# Minibinder variants against a Zn-dependent protease from Actinomycetes

Target protease: MMEQRYETYERARLFFELRDPAEAARILEPLAEEQPGNRTVIELLGRAYFHSAQLSRAEETFRRLVDLDPCNAWAHEVLARTLERQSRPGEAEPFRKLALAMGGKTAY

Starting minibinder: GLSREELVQKFDELIAASDSQDVKEVLEKLKQILKESENTKEFLELVYKIVKWLERKLEEANASGEGKKGFDAVLEAQDPNAIARRRRAR

Folding the sequences together gives this model.
Amino acid sequence: MMEQRYETYERARLFFELRDPAEAARILEPLAEEQPGNRTVIELLGRAYFHSAQLSRAEETFRRLVDLDPCNAWAHEVLARTLERQSRPGEAEPFRKLALAMGGKTAY
Amino acid sequence: GLSREELVQKFDELIAASDSQDVKEVLEKLKQILKESENTKEFLELVYKIVKWLERKLEEANASGEGKKGFDAVLEAQDPNAIARRRRAR
């Protein structure tokens, strides 16, 4: 079972790297449901939705990542980007500010 | 959850619990964002989750005997740039 899940994740990652994020997302969906706390799976799923223009699903997935890891600067940043791509820059602004504060970009 | 004013007080407590200037600066920025941001229920719930996560990390550090040093290390581990700053300071 652990070897099957690892192979499933690696197959999805391959499709993502080969520029088929929609197929990557389809592969990852059941894996993310089976492992709701697996940040690595959830992160790649969110990226797969984002790059296949499934922006509502990407937003939902990145909100899950923020819930799991509330001080993760990258998670707040990609959530903000997802909102901006949906033409919701006002809603993105707090997440942009949180990402800057947490990621140290402002400090460097 | 807690009110905005209660959350601001929680940030003040967390800042006092840190000996790291970098960590204090991050916490001060988070506090300021809370004070300046729109008071939507969703946003306050997000900040509440951030505060509760930080409080758990502080409690874990105190229980382990690491105290402020353990708490600061947890926050610094969340940021790759903080790791680089730590190495540069050595």

All structures and binding effects described here come from computation, not measurement.

## Along target residues V66 to L98

Relative to the starting design, F43S+R88Y is predicted to leave complex formation essentially unaffected. Binder F43 rests on target P94, which the small serine only grazes, and position 88 has no lasting target contact with either side chain. The binder shifts and its L46 leaves target H76, at no apparent cost. The starting design remains the template, the best design so far on which each variant is built.

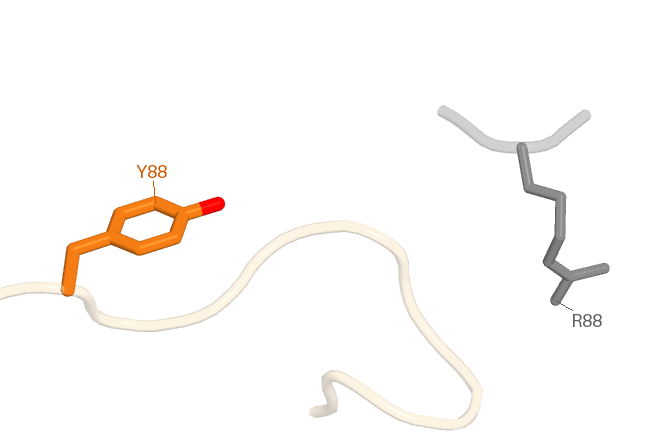
R88Y, with the old binder laid onto the new pose, the old side chain gray and the new one orange; target residues, blue in close-ups, are too distant to be drawn here. Dashes in these pictures mark polar contacts in a single prediction; the text goes by what most predictions agree on, which may be fewer bonds.

The I33D+L46W form is predicted to grip the target less tightly than the template. Binder I33 lies against target K97 and L98, whereas aspartate only brushes K97 and A101. At binder position 46, leucine touches target H76 and F95, while tryptophan spreads over V66, D67, F95 and L98. The pose moves, and binder R85 gains a salt bridge to target E43. Lost packing or added bulk could be responsible, and neither swap is kept.

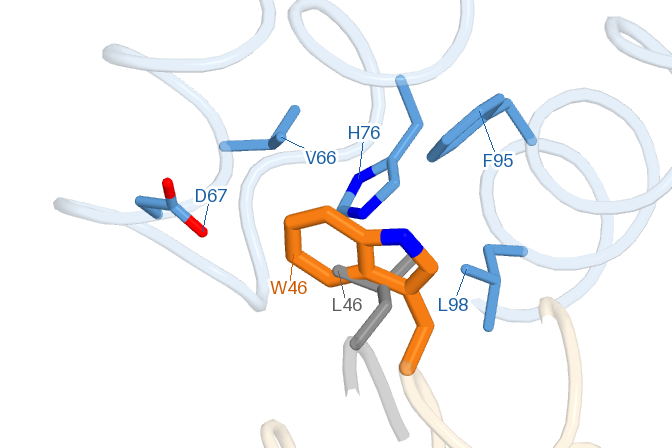
L46W beside target V66, D67, H76, F95 and L98.

Computed binding strength for the Q78L variant seems level with the template. Binder Q78 only skims target D69 and C71, and leucine, in a shifted pose, skims C71 alone. The glutamine probably has little to lose in this arrangement, and the template stands.

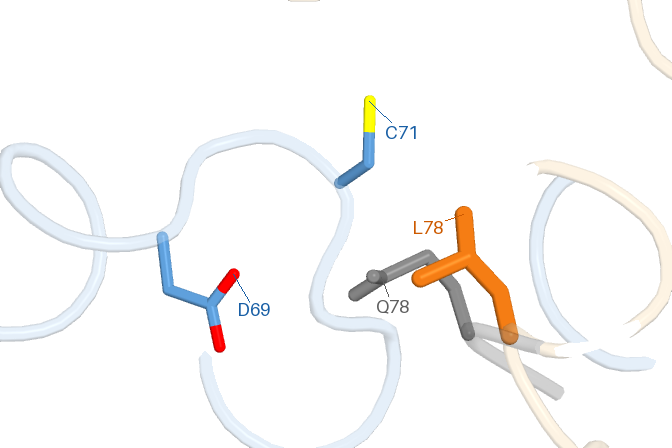
Q78L with target D69 and C71.

## Around target C71, K97, L98 and M102

Compared with the template, F43N+D79F is predicted to favor complex formation by a large margin. Binder D79, in a loop, has no stable partner on the target, but phenylalanine settles against target C71 and M102, whose sulfur-containing side chains suit an aromatic ring. Binder N43 gives up most of the contact with target P94. As the pose shifts, binder Q78 forms a hydrogen bond to the backbone of target C71, binder K49 and N81 meet target P70 and G103 respectively, and binder L46 leaves target H76. The new ring is the likelier cause, though neither swap is tested alone. Both enter the template.

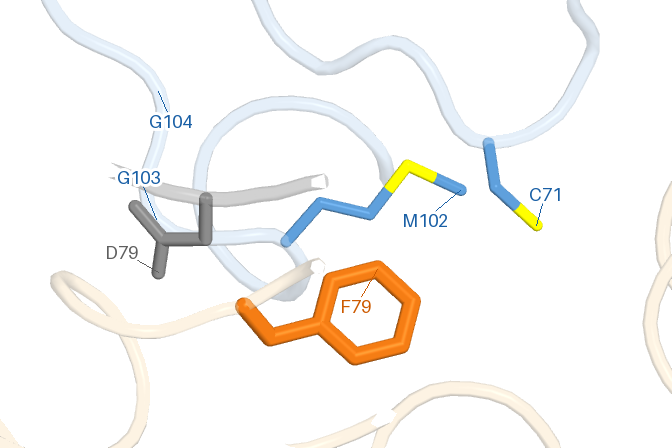
D79F with target C71, M102, G103 and G104.

The E36R form is expected to hold the target less tightly than this new template. Neither glutamate nor arginine at this site in the binder's second helix keeps a target contact, so the contacts do not explain the result. Repulsion from nearby target K97 is one possibility. Binder E36 stays.

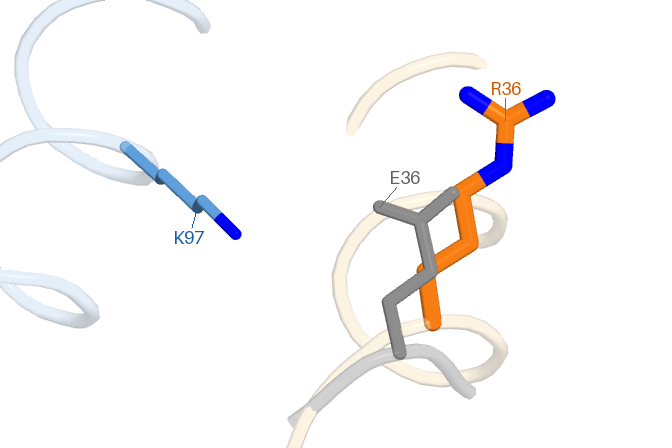
E36R and target K97.

Predicted binding strength for V47F is higher than for the template. Valine, in the binder's third helix, makes no sustained contact, while phenylalanine reaches target L98, plausibly covering more of that hydrophobic side chain. Binder E36 also gains a salt bridge with target K97, although binder I50 loses touch with target M102. V47F is carried forward.

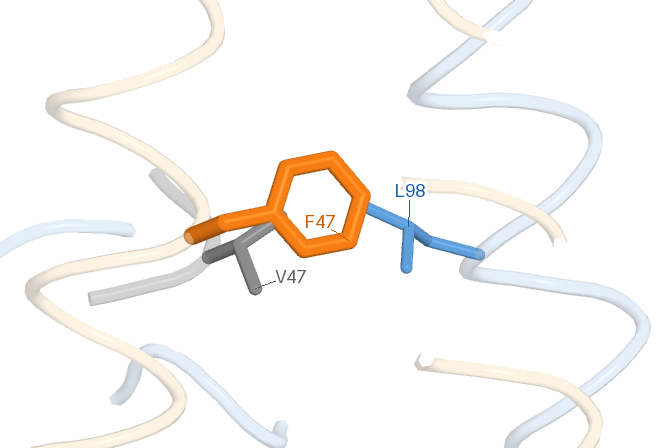
V47F next to target L98.

Against the updated template, I50Q+A82L is modelled as disfavoring complex formation. Binder I50 sits on target P70 and L98. Glutamine hydrogen-bonds to the P70 backbone and touches P70 and C71, but lets go of L98. Binder A82 fits against target M102, whereas leucine finds no steady partner. Despite some new packing elsewhere, binder F79 loses target C71, and the salt bridge from binder E36 breaks. The new hydrogen bond apparently cannot repay these losses, and both swaps are dropped.

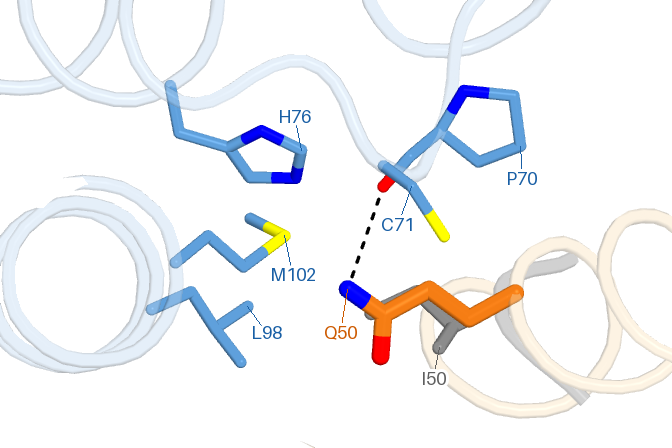
I50Q among target P70, C71, H76, L98 and M102.

## The target stretch from P94 to G104

The K29A+S37V form is predicted to grip the target more tightly than the template. In a binder loop, S37 hardly reaches target P94, while valine packs against the proline ring, a good nonpolar match. Shortening binder K29 removes most of its contact with target A101. Meanwhile binder R85 gains hydrogen bonds to the backbone of target L100 and G104, and binder R86 to that of A101, as binder N81 loses its bond to target G103. Removing the lysine may make room for the arginines, but the two swaps' contributions cannot be separated. Both join the template.

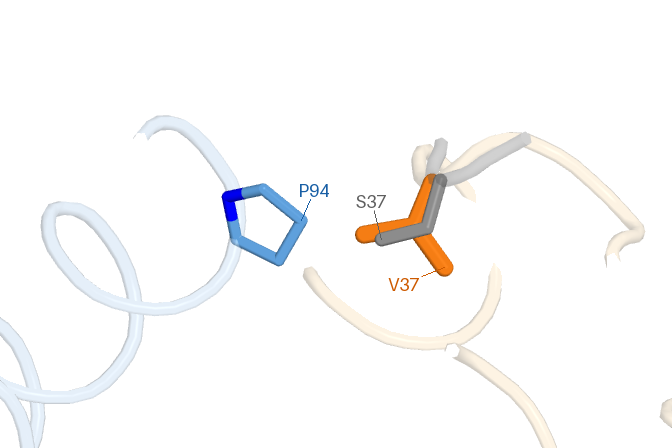
S37V beside target P94.

Modelled binding strength for Q78S+A82Y is lower than for the template. Serine at binder position 78 loses the glutamine's hydrogen bond to the target C71 backbone, presumably because it is too short. Tyrosine replaces the close fit of binder A82 on target M102 with glancing contacts along A101 to G103. Binder R85 and R86 also lose their bonds to target G104 and A101, suggesting that the large ring displaces their helix. The template is unchanged.

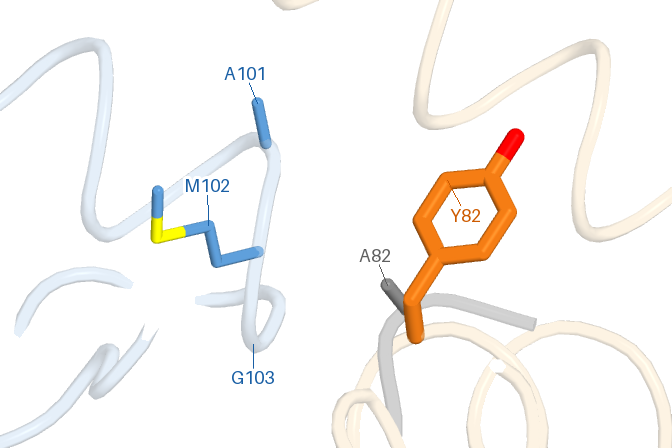
A82Y with target A101, M102 and G103.

## The surface around target F95 and L98

Relative to the template, L46F+Q78I is predicted to disfavor complex formation strongly. Binder L46 now lies on target F95 and L98, and phenylalanine exchanges L98 for V66. Isoleucine at binder position 78 has no amide to bond with the target C71 backbone and scarcely meets that residue. Binder E42 gains a salt bridge with target R63 but also approaches the like-charged target E91. Either swap could account for the drop, and neither is retained.

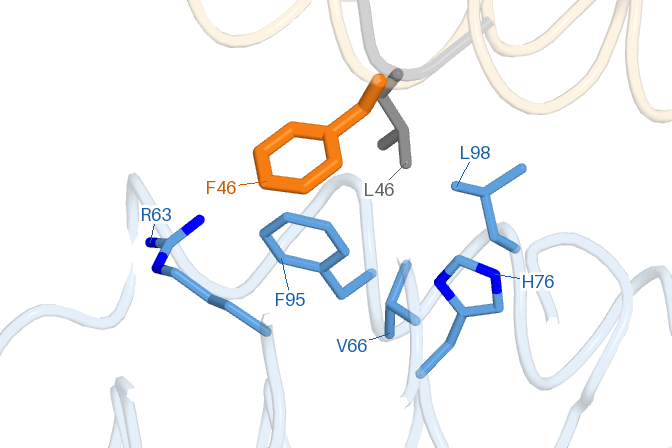
L46F with target R63, V66, H76, F95 and L98.

The L46A form is computed to grip the target about as tightly as the template. Alanine loses the leucine's packing on target L98 and only grazes F95, while binder N43 closes onto target P94, perhaps compensating. Binder E42 again nears target R63 and E91, so that arrangement alone is unlikely to explain the previous result. Position 46 seems to tolerate shrinking better than enlargement. The template keeps L46.

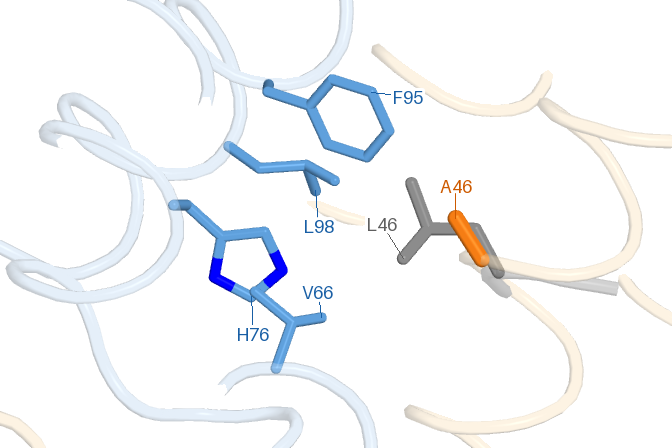
L46A with target V66, H76, F95 and L98.

Expected binding strength for I33D alone is level with the template. Binder I33 touches target K97 and L98, and aspartate keeps only K97, whose positive charge may make an acid acceptable even without a salt bridge. This points toward tryptophan as the trouble in I33D+L46W, although that variant uses an earlier template. I33D is not adopted.

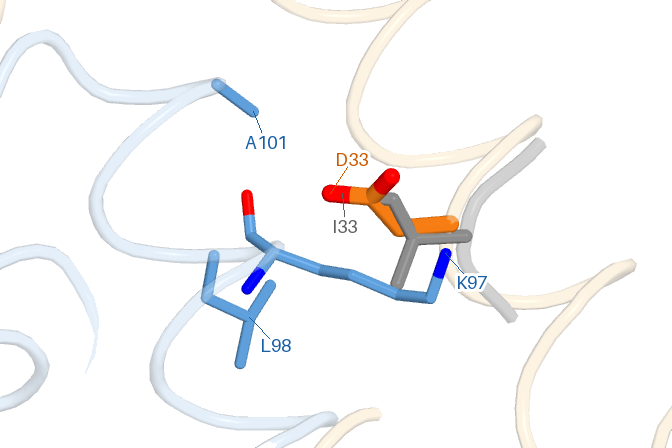
I33D near target K97, L98 and A101.

## The target's P70–C71 loop and the interface edges

Set against the template, W53F+A82Y is predicted to disfavor complex formation. Phenylalanine at binder position 53 covers target P70 and C71 as tryptophan does, though with a smaller ring. Tyrosine at binder position 82 leans on target A101 instead of M102, and binder R85 and R86 again lose their bonds to target G104 and A101. Both A82Y variants share this loss, which implicates the tyrosine without clearing W53F. Neither swap is carried forward.

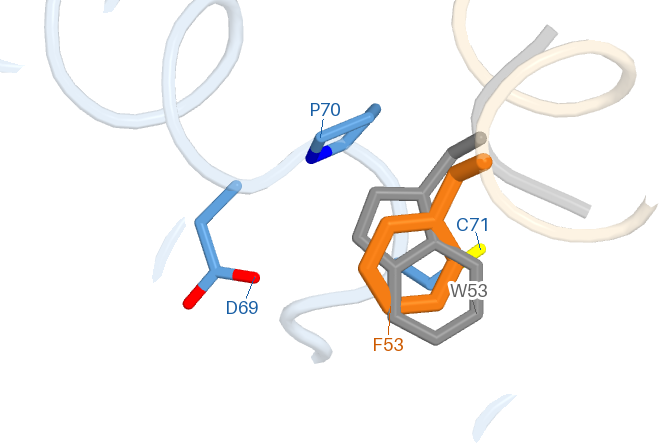
W53F beside target D69, P70 and C71.

The L46F+F79I form is modelled to hold the target far less tightly than the template. Binder F46 retains target F95 but loses L98, and binder I79 retains target M102 but loses C71. The branched isoleucine probably cannot span the surface that the flat ring covers. Both L46F variants fare much worse, but each also disturbs a contact with target C71, so the cause remains unresolved. The template stands.

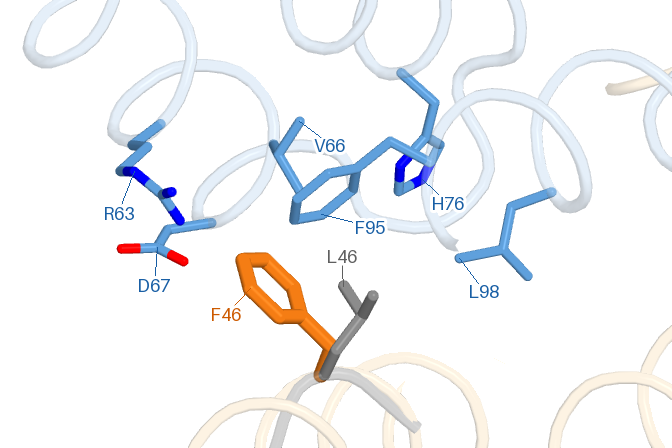
L46F among target R63, V66, D67, H76, F95 and L98.

Computed binding strength for V37L+L54F seems about equal to the template's. Leucine at binder position 37 keeps the valine's contact with target P94 and adds E93, while phenylalanine at binder position 54 rests on target C71 just as leucine does. Both sites seem to accept a larger hydrophobic group without profiting from it, and the swaps are left out.

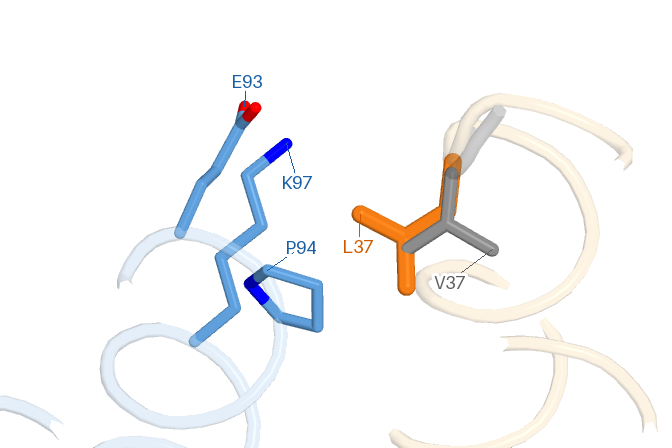
V37L with target E93, P94 and K97.

Relative to the template, R85L is predicted to leave complex formation much as it is. Leucine loses the arginine's hydrogen bonds to the backbone of target L100 and G104 and makes no lasting contact in their place. Those bonds may be worth little, since water can satisfy the same groups. Binder R85 stays.

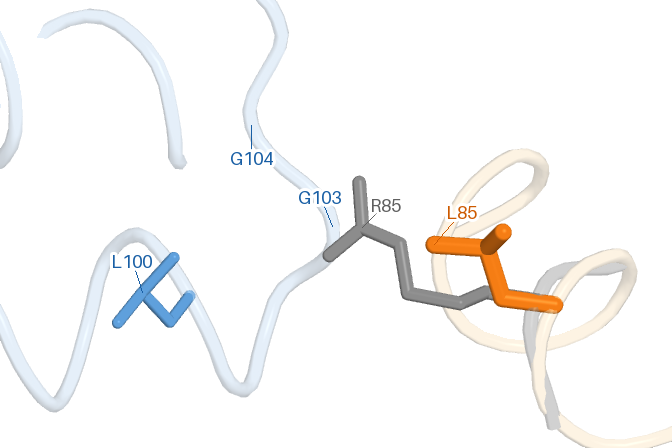
R85L with target L100, G103 and G104.

## The interface as a whole

The best-ranked design carries K29A+S37V+F43N+V47F+D79F. It is predicted to bind far better than the starting design, and its interface is modelled with confidence.

Its sequence: GLSREELVQKFDELIAASDSQDVKEVLEALKQILKEVENTKENLELFYKIVKWLERKLEEANASGEGKKGFDAVLEAQFPNAIARRRRAR

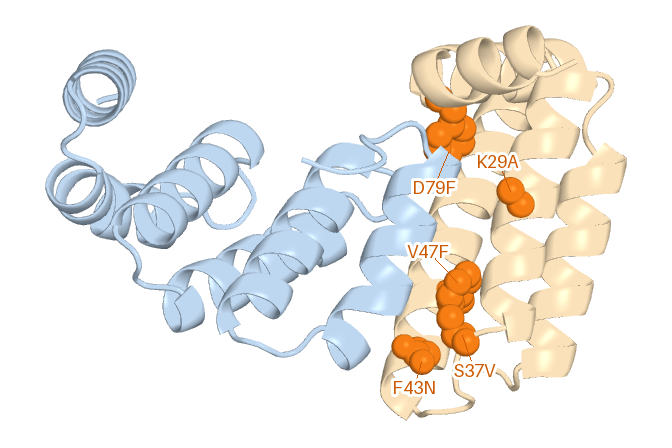
The whole complex, with the target pale blue, the binder pale orange and side chains that differ from the start as orange spheres.

The predictions favor hydrophobic coverage of the target's P70–C71 loop and of its helical surface at P94, F95, L98 and M102. The clearest single gain is an aromatic ring at binder position 47, reaching target L98. Paired swaps also support an aromatic at binder position 79, spanning target C71 and M102, and a nonpolar residue at binder position 37 against target P94. Binder L30, I50, W53 and L54 complete the nonpolar surface. Around it, the favored design has binder Q78 hydrogen-bonded to the target C71 backbone, binder E36 paired with target K97, and binder K49 paired with target D67.

On the binder, the predictions also favor a small residue at 82 and nothing larger than leucine at 46, while positions 33, 43 and 85 appear more forgiving. They argue against arginine at 36 and, on the evidence of paired swaps only, against glutamine at 50, isoleucine at 79, and replacing Q78 once its hydrogen bond has formed.